Mutating a nanobody against a carrier domain-containing protein

The target was a carrier domain-containing protein from Flavobacteriaceae: MQTETDTKTKVKNYIIESTFDDVEKIKDDTLIFEEGILDSMGLLFLIEFLQEEFNLTTSDEELVVENFQSINNIIAFIESKM

The starting nanobody, numbered sequentially along its chain, was: QVQLVESGGGMVQPGGSLRLSCAASGFTFSDYTMSWVRRAPGKGPEWVSTIKSGDGSTSYADSVKGRFTISRDNAKNTLYLQMNSLKPEDTALYYCTAEGNPELVKYVSDLVYWGQGTQVTVSS

The predicted pose of the binder on its target:
Amino acid sequence: MQTETDTKTKVKNYIIESTFDDVEKIKDDTLIFEEGILDSMGLLFLIEFLQEEFNLTTSDEELVVENFQSINNIIAFIESKM
Amino acid sequence: QVQLVESGGGMVQPGGSLRLSCAASGFTFSDYTMSWVRRAPGKGPEWVSTIKSGDGSTSYADSVKGRFTISRDNAKNTLYLQMNSLKPEDTALYYCTAEGNPELVKYVSDLVYWGQGTQVTVSS
Repeated sequence: MQTETDTKTKVKNYIIESTFDDVEKIKDDTLIFEEGILDSMGLLFLIEFLQEEFNLTTSDEELVVENFQSINNIIAFIESKM
Repeated sequence: QVQLVESGGGMVQPGGSLRLSCAASGFTFSDYTMSWVRRAPGKGPEWVSTIKSGDGSTSYADSVKGRFTISRDNAKNTLYLQMNSLKPEDTALYYCTAEGNPELVKYVSDLVYWGQGTQVTVSS
């Protein structure tokens, strides 16, 4: 079973490696798209990473962009599926 | 119903040229940032080039800079990729993509639209 800390570390590391922005800007509540950390293609690749890394079974109706706006939102979504 | 239909692929020898086209429909073409993405055999997707809506600024992967030119014709709803000095490593299925604004899109399925791809093969 993944712990919340382990989950957050994996998600944060992926986002850090996926952006050209300053790592210091990336907080748990940073709005990834409004702050320009990732674009739409970056989000799509992030979601594919999450599905594979955490073995998520998701429907198109569950993949709502709002659920991926920040690290906090992403963690909550992952935990809701585990 | 969004459609992106690529054409212009084919077989060429190293050093040759091809021009890819992508015909778009079902959305306001001029509002969308457009990109080319390629998939070589046995590899994941590789971003090639982007042309933004608005100012029309362009960007390229290092592997294609100086050889490829992206352009768009908003009056014809068409995206282009001029490919010169082609190399065997450019062999791939080339996809046209349209990028939606994540602040306006509700569902992940609407973030990026993909065409079916057009095959480019560079071989002697």

All structures and binding effects described here were computed, not measured.

Trial 1 changed the binder's CDR3 loop: Y to M at position 107, L to H at position 111 and V to F at position 112. The variant was predicted to bind more loosely than the starting design, which remained the parent sequence. In the parent, Y107 lay against target E61 and V64, L111 against target S40, L43 and V65, and V112 against target M41 and L44. The variant could not be placed reliably. Polar histidine may have suited leucine's largely hydrophobic surroundings poorly, but no mutation was tested alone.

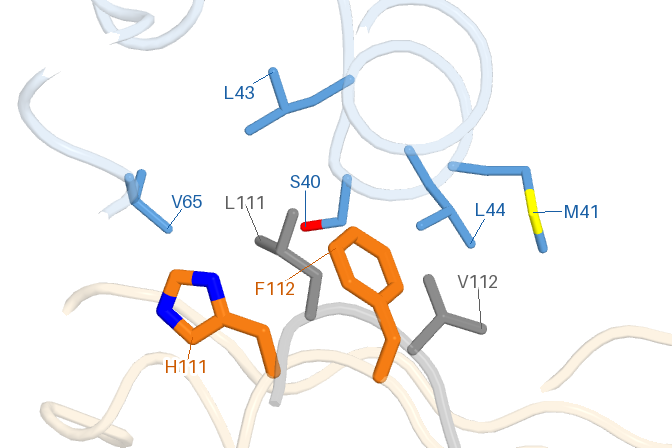
L to H at position 111 and V to F at position 112, overlaid on the parent's pose, with old side chains gray, new ones orange and target S40, M41, L43, L44 and V65 blue. Here and below, any dashes link polar atoms that lie close in one sampled model; the text follows the consensus of the predictions, so the two can differ.

Trial 2 changed E to S at position 99, G to P at position 100 and E to L at position 103. In silico, affinity improved, and the variant became the parent sequence. Binder E99 had sat near target D39, and binder E103 near target E34, so relief of charge repulsion was a plausible contributor. S99 only grazed target S40 and M41, L103 still leaned on target E34, and P100 kept the backbone hydrogen bond to target S40. Binder framework residues V37 and W47 gained contact with target M41 and F20, respectively.

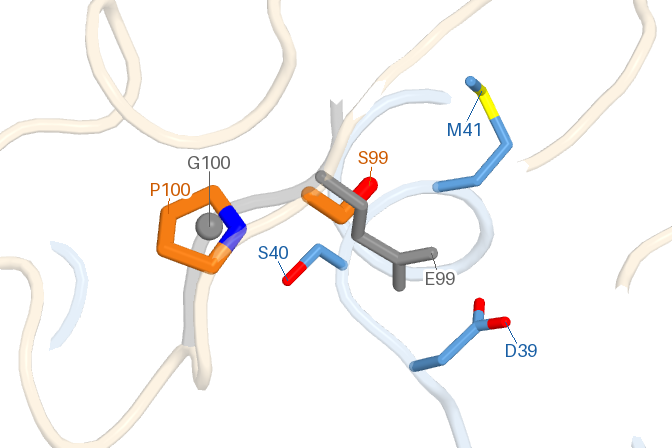
E to S at position 99 and G to P at position 100, with target D39, S40 and M41.

Trial 3 changed S to E at position 99, L to V at position 103 and K to T at position 106. There was reason to expect weaker binding, so the parent was kept. Glutamate again put negative charge near target D39, while the shorter V103 left target E34 and only brushed target F33. T106 preserved the backbone hydrogen bond with target V65. Binder L111 gained target F33, but binder W47 lost target F20. Renewed repulsion and thinner packing could both have contributed.

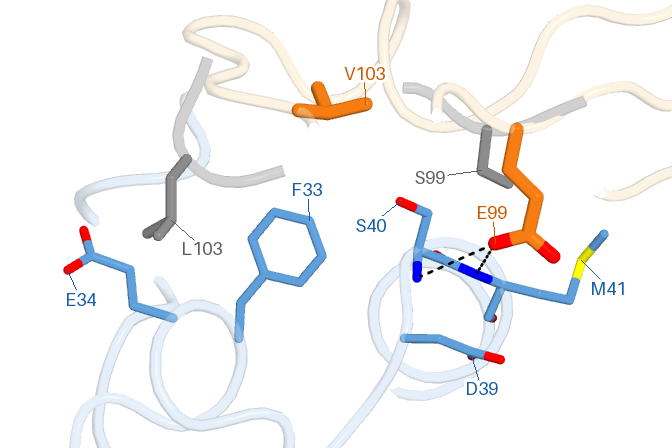
S to E at position 99 and L to V at position 103, with target F33, E34, D39 and S40.

Trial 4 changed L to F at position 111 and V to Y at position 112. The variant was predicted to bind far more loosely than the parent and was dropped. The original side chains covered a helical patch comprising target S40, M41, L43, L44 and V65. Adjacent aromatic rings may have crowded it, although there was no dependable model of the complex to confirm this.

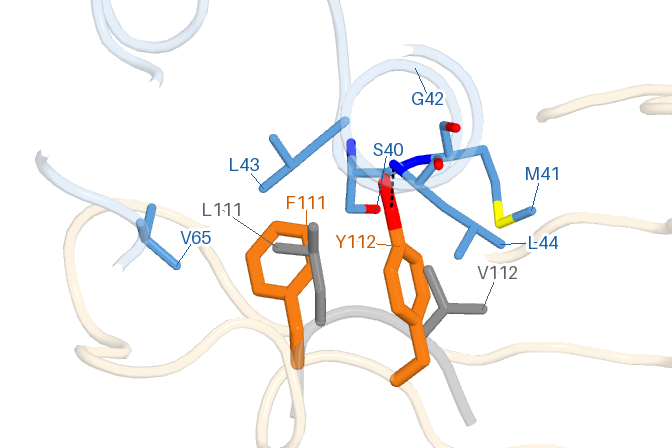
L to F at position 111 and V to Y at position 112, with target S40, M41, L43, L44 and V65.

Trial 5 changed S to E at position 99, V to I at position 108 and V to F at position 112. Computed affinity declined, and the parent stayed. Its V108 nestled against target I47, L63 and F68 and formed a backbone hydrogen bond with that L63. The variant's placement was uncertain, so extra bulk there and the return of an acid near target D39 were only possible explanations.

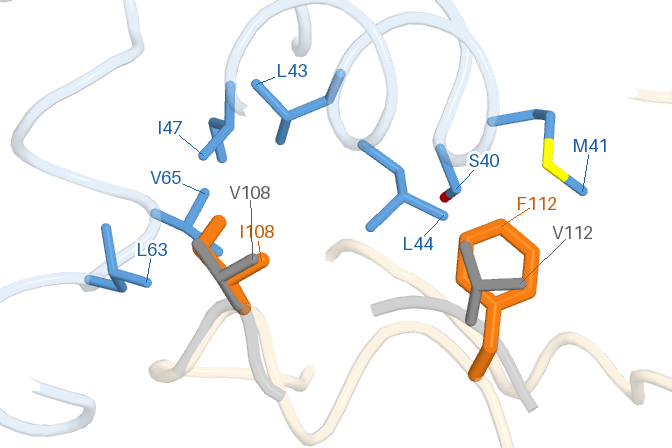
V to I at position 108 and V to F at position 112, with target M41, L44, I47 and L63.

Trial 6 changed P to T at position 102 and V to G at position 108. Binding was expected to be much weaker than the parent's, and neither mutation was kept. Binder P102 had rested on target F33, and the new contacts could not be established. Glycine removed the side chain facing target I47, L63 and F68, and both substitutions may have made CDR3 more flexible.

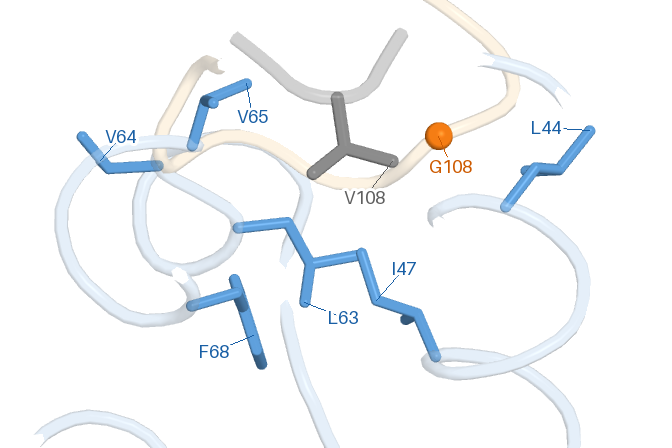
V to G at position 108, overlaid on the parent's pose, with target I47, L63 and F68.

Trial 7 changed Y to M at position 107 and V to Y at position 108. Modelled binding was far looser, leaving the parent in place. Binder Y107 had touched target V64, next to the hydrophobic site occupied by binder V108. No trustworthy pose emerged. Tyrosine's large ring and hydroxyl might have fitted valine's site badly, though losing the ring at position 107 could also have mattered.

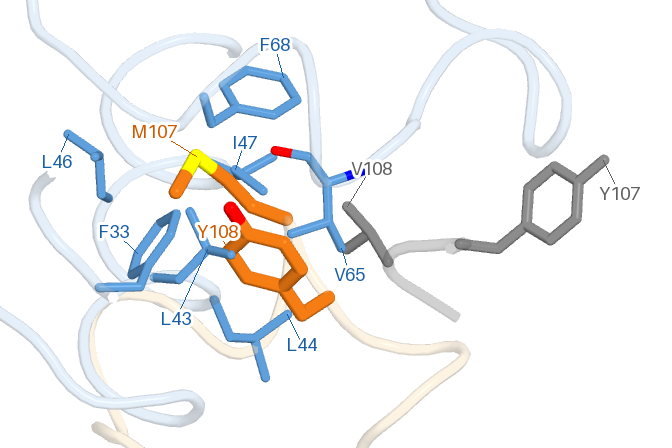
Y to M at position 107 and V to Y at position 108, overlaid on the parent's pose, with target L43, I47, V65 and F68.

Trial 8 changed P to L at position 100. In silico, affinity improved over the parent, and the mutation was carried forward. The backbone hydrogen bond to target S40 persisted, as it had with glycine and proline. The new contacts lay elsewhere: binder V37 met target F45, and binder P45 met target E48. Leucine's own contacts did not explain the gain. Releasing proline's backbone constraint may have let the framework settle against the target helix.

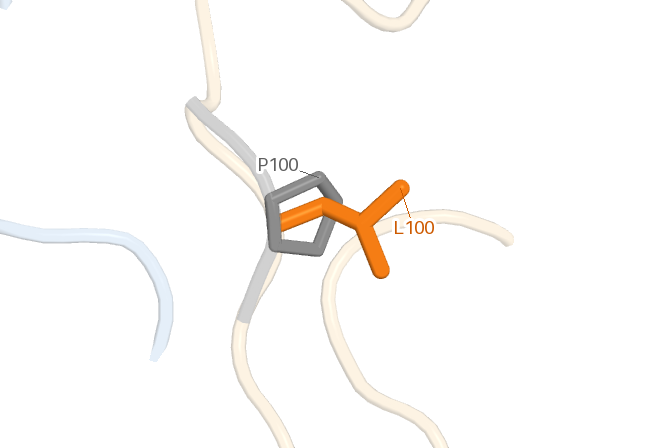
P to L at position 100, with no target residue near enough to be drawn.

Trial 9 changed V to L at position 105 and V to F at position 112. There was reason to expect stronger binding, and this became the parent sequence. Position 105 only skimmed target V65 before and after. F112 met target S40, M41 and L44, as valine had, but its ring may have covered them more fully. Binder S35 gained target M41 and binder P102 gained target D39 and S40, while binder L111 eased away from its partners. Phenylalanine at 112 had also appeared in trials 1 and 5, suggesting that those losses came from its companion mutations or the earlier backgrounds.

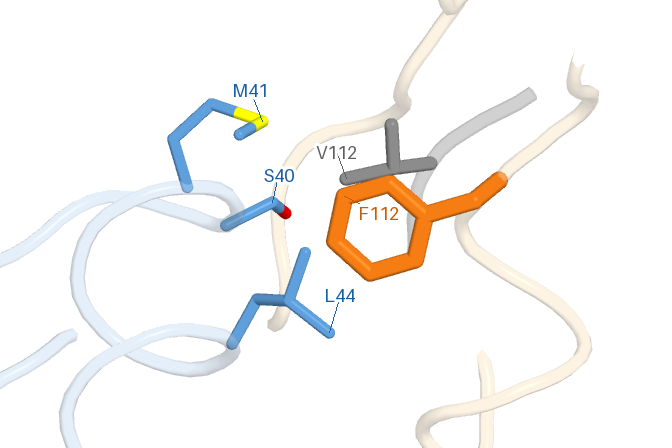
V to F at position 112, with target S40, M41 and L44.

Trial 10 changed S to M at position 35, S to K at position 109 and F to N at position 112. The variant was predicted to bind far more loosely than the parent and was discarded. Binder S35 had contacted target M41, and binder S109 target D60. Lysine could in principle pair with that aspartate, but no reliable pose showed it. Polar asparagine may have covered target M41 and L44 poorly, and methionine may have crowded serine's site.

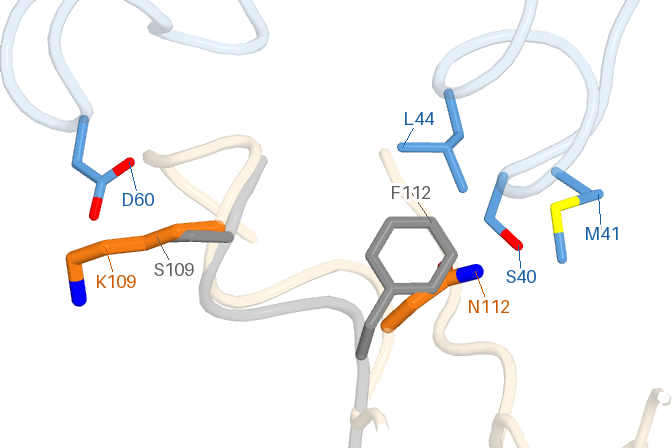
S to K at position 109 and F to N at position 112, with target S40, M41, L44 and D60.

Trial 11 changed L to Y at position 105 and L to Q at position 111. Computed affinity fell sharply, so the parent was retained. Both leucines had made only glancing contact, L105 with target V65 and L111 with target S40, L43 and V65, and the variant had no clear binding position. Such light contacts did not explain the loss. One or both leucines may have supported the loop's shape.

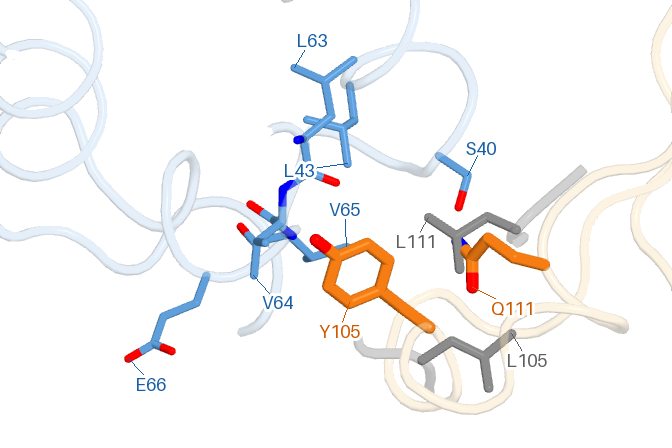
L to Y at position 105 and L to Q at position 111, overlaid on the parent's pose, with target S40, L43 and V65.

Trial 12 changed P to L at position 102, Y to L at position 107 and S to Y at position 109. Much weaker binding was expected, and the parent stood. Its P102 lay against target F33, D39 and S40, its Y107 against target E61 and V64, and its S109 against target D60. Reshaping all these side chains may have disrupted the loop's fit, but the modelled complex was too uncertain to show how.

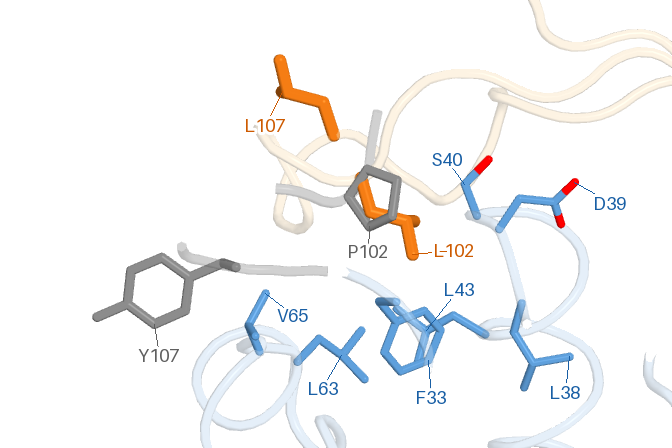
P to L at position 102 and Y to L at position 107, with target F33, D39, S40 and V65.

Trial 13 changed T to D at position 33 and S to L at position 109. The variant was predicted to bind more tightly and became the parent sequence. L109 kept target D60 and also reached target L63, plausibly adding hydrophobic packing. In CDR1, T33 had lacked a steady partner, and its replacement brought a like charge near target D39. However, binder K52 formed a salt bridge with target D39, and binder T97 gained target M41. These gains may have outweighed the repulsion, so the aspartate's own value remained unknown.

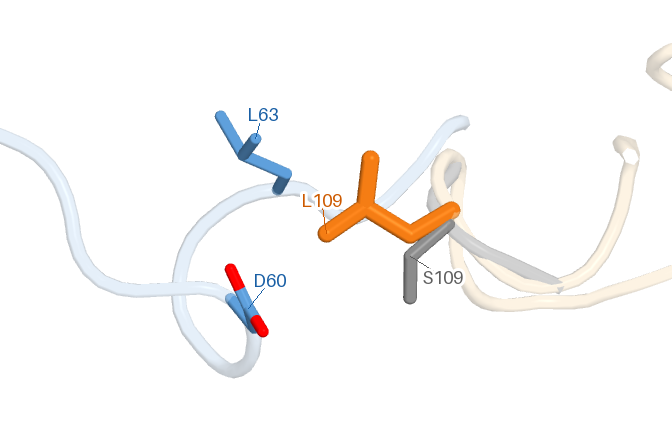
S to L at position 109, with target D60 and L63.

Trial 14 changed S to E at position 99 and F to V at position 112. In silico, affinity declined steeply relative to the parent, which was kept. E99 lay against target M41, where serine had only grazed target S40. V112 retained target M41 and L44 but lost target S40. Binder S35 and W47 also lost target M41, and binder V37 lost target F45. Here the contacts pointed to poorer packing along the helix rather than to charge repulsion.

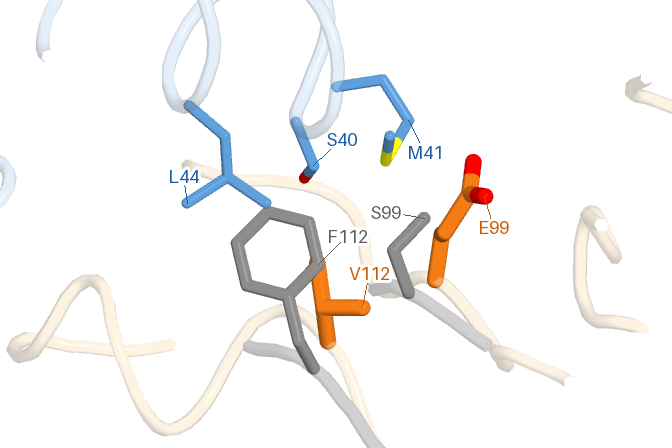
S to E at position 99 and F to V at position 112, with target S40, M41 and L44.

Trial 15 changed T to Q at position 50, S to I at position 99 and L to K at position 105. There was reason to expect far weaker binding than the parent's, and the variant was set aside. Binder positions 50 and 105 remained marginal contacts, while I99 pressed against target S40 and M41. Binder L111 gained target S40, but binder S35 lost target M41, and binder V37 and P45 lost target F45. A larger residue at 99 may have gained local contact by displacing the helix from the framework.

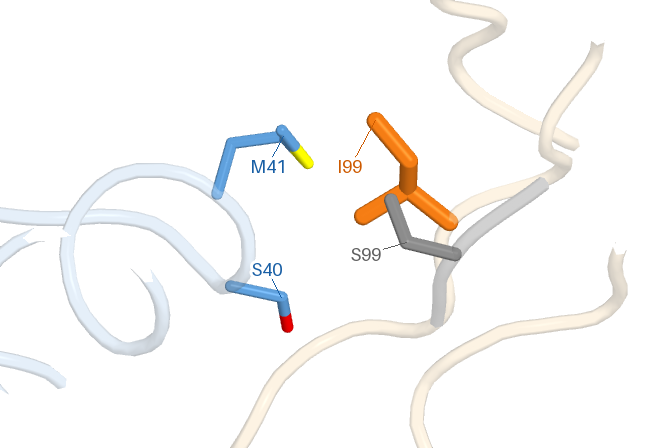
S to I at position 99, with target S40 and M41.

Trial 16 changed Y to F at position 107 and L to G at position 111. Modelled binding was much looser, and the parent was unchanged. Phenylalanine removed the hydroxyl from a ring that had rested on target E61 and V64, while glycine removed a leucine only lightly engaged with the target. With no credible pose, the cause stayed open, although a structural role for binder L111 would also fit trial 11.

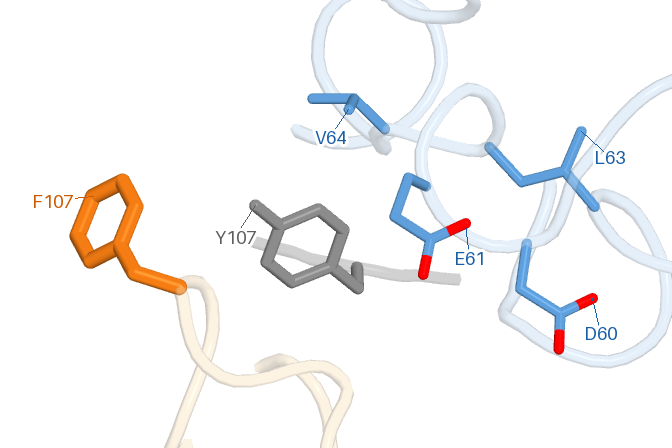
Y to F at position 107, overlaid on the parent's pose, with target D60, E61, L63 and V64.

Trial 17 changed S to R at position 35. Computed affinity dropped far below the parent's, and serine was retained. Arginine kept the contact with target M41 and formed a salt bridge with target D39, while binder S99 gained a hydrogen bond to target S40. Yet binder K52 lost its own bridge to that aspartate, binder V37 lost target F45, and binder W47 lost target M41. The long side chain apparently traded one salt bridge for another at the cost of hydrophobic packing.

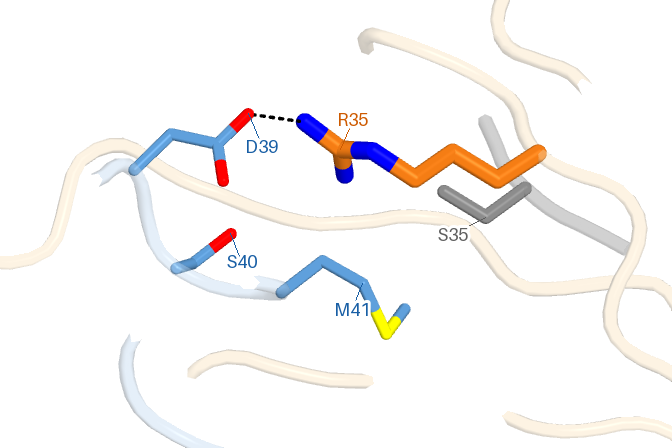
S to R at position 35, with target D39, S40 and M41.

Trial 18 changed L to S at position 109 and F to V at position 112. Binding was expected to be much weaker, so the parent was kept. S109 lost target L63 and scarcely reached target D60, while V112 held only target M41. Binder W47 lost target M41, although binder S59 gained target F20. The smaller side chains probably left hydrophobic target surface uncovered.

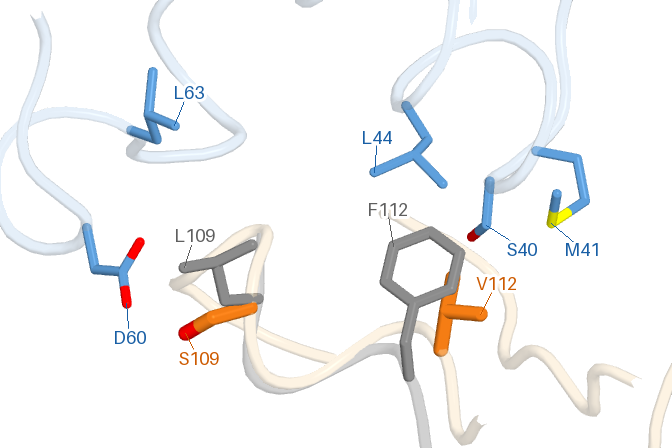
L to S at position 109 and F to V at position 112, with target M41, L44, D60 and L63.

The best design overall came from trial 13 and was predicted to bind far more tightly than the starting nanobody: QVQLVESGGGMVQPGGSLRLSCAASGFTFSDYDMSWVRRAPGKGPEWVSTIKSGDGSTSYADSVKGRFTISRDNAKNTLYLQMNSLKPEDTALYYCTASLNPLLLKYVLDLFYWGQGTQVTVSS

Its interface was modelled with confidence, and it differed from the start by carrying D33, S99, L100, L103, L105, L109 and F112.

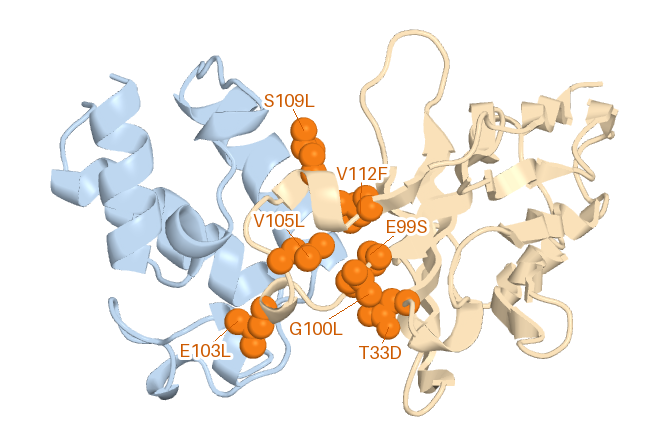
The final complex, with the target pale blue, the binder pale orange and side chains that differ from the start as orange spheres.

Against this target, the predictions favored broad hydrophobic packing supported by backbone hydrogen bonds. In CDR3, that meant a compact valine at 108 against target I47, L63 and F68, leucine at 109 reaching target L63, and phenylalanine at 112 over target S40, M41 and L44. Binder P102 and Y107 added packing, and the binder backbone at 100, 106 and 108 bonded to target S40, V65 and L63, respectively. Binder framework residues V37, P45, W47 and W114 covered the target helix between M41 and E48, while binder K52 paired with target D39.

The predictions also favored small serines at binder positions 35 and 99, an uncharged leucine at 103, and leucine at 100, the only improvement isolated by a single mutation. They disfavored arginine at 35 and, on evidence from combined mutations, larger or acidic residues at 99, replacements for V108 or L111, and small or polar residues at 109 and 112. New local contacts tended not to pay when they came at the expense of framework packing against target M41 and F45.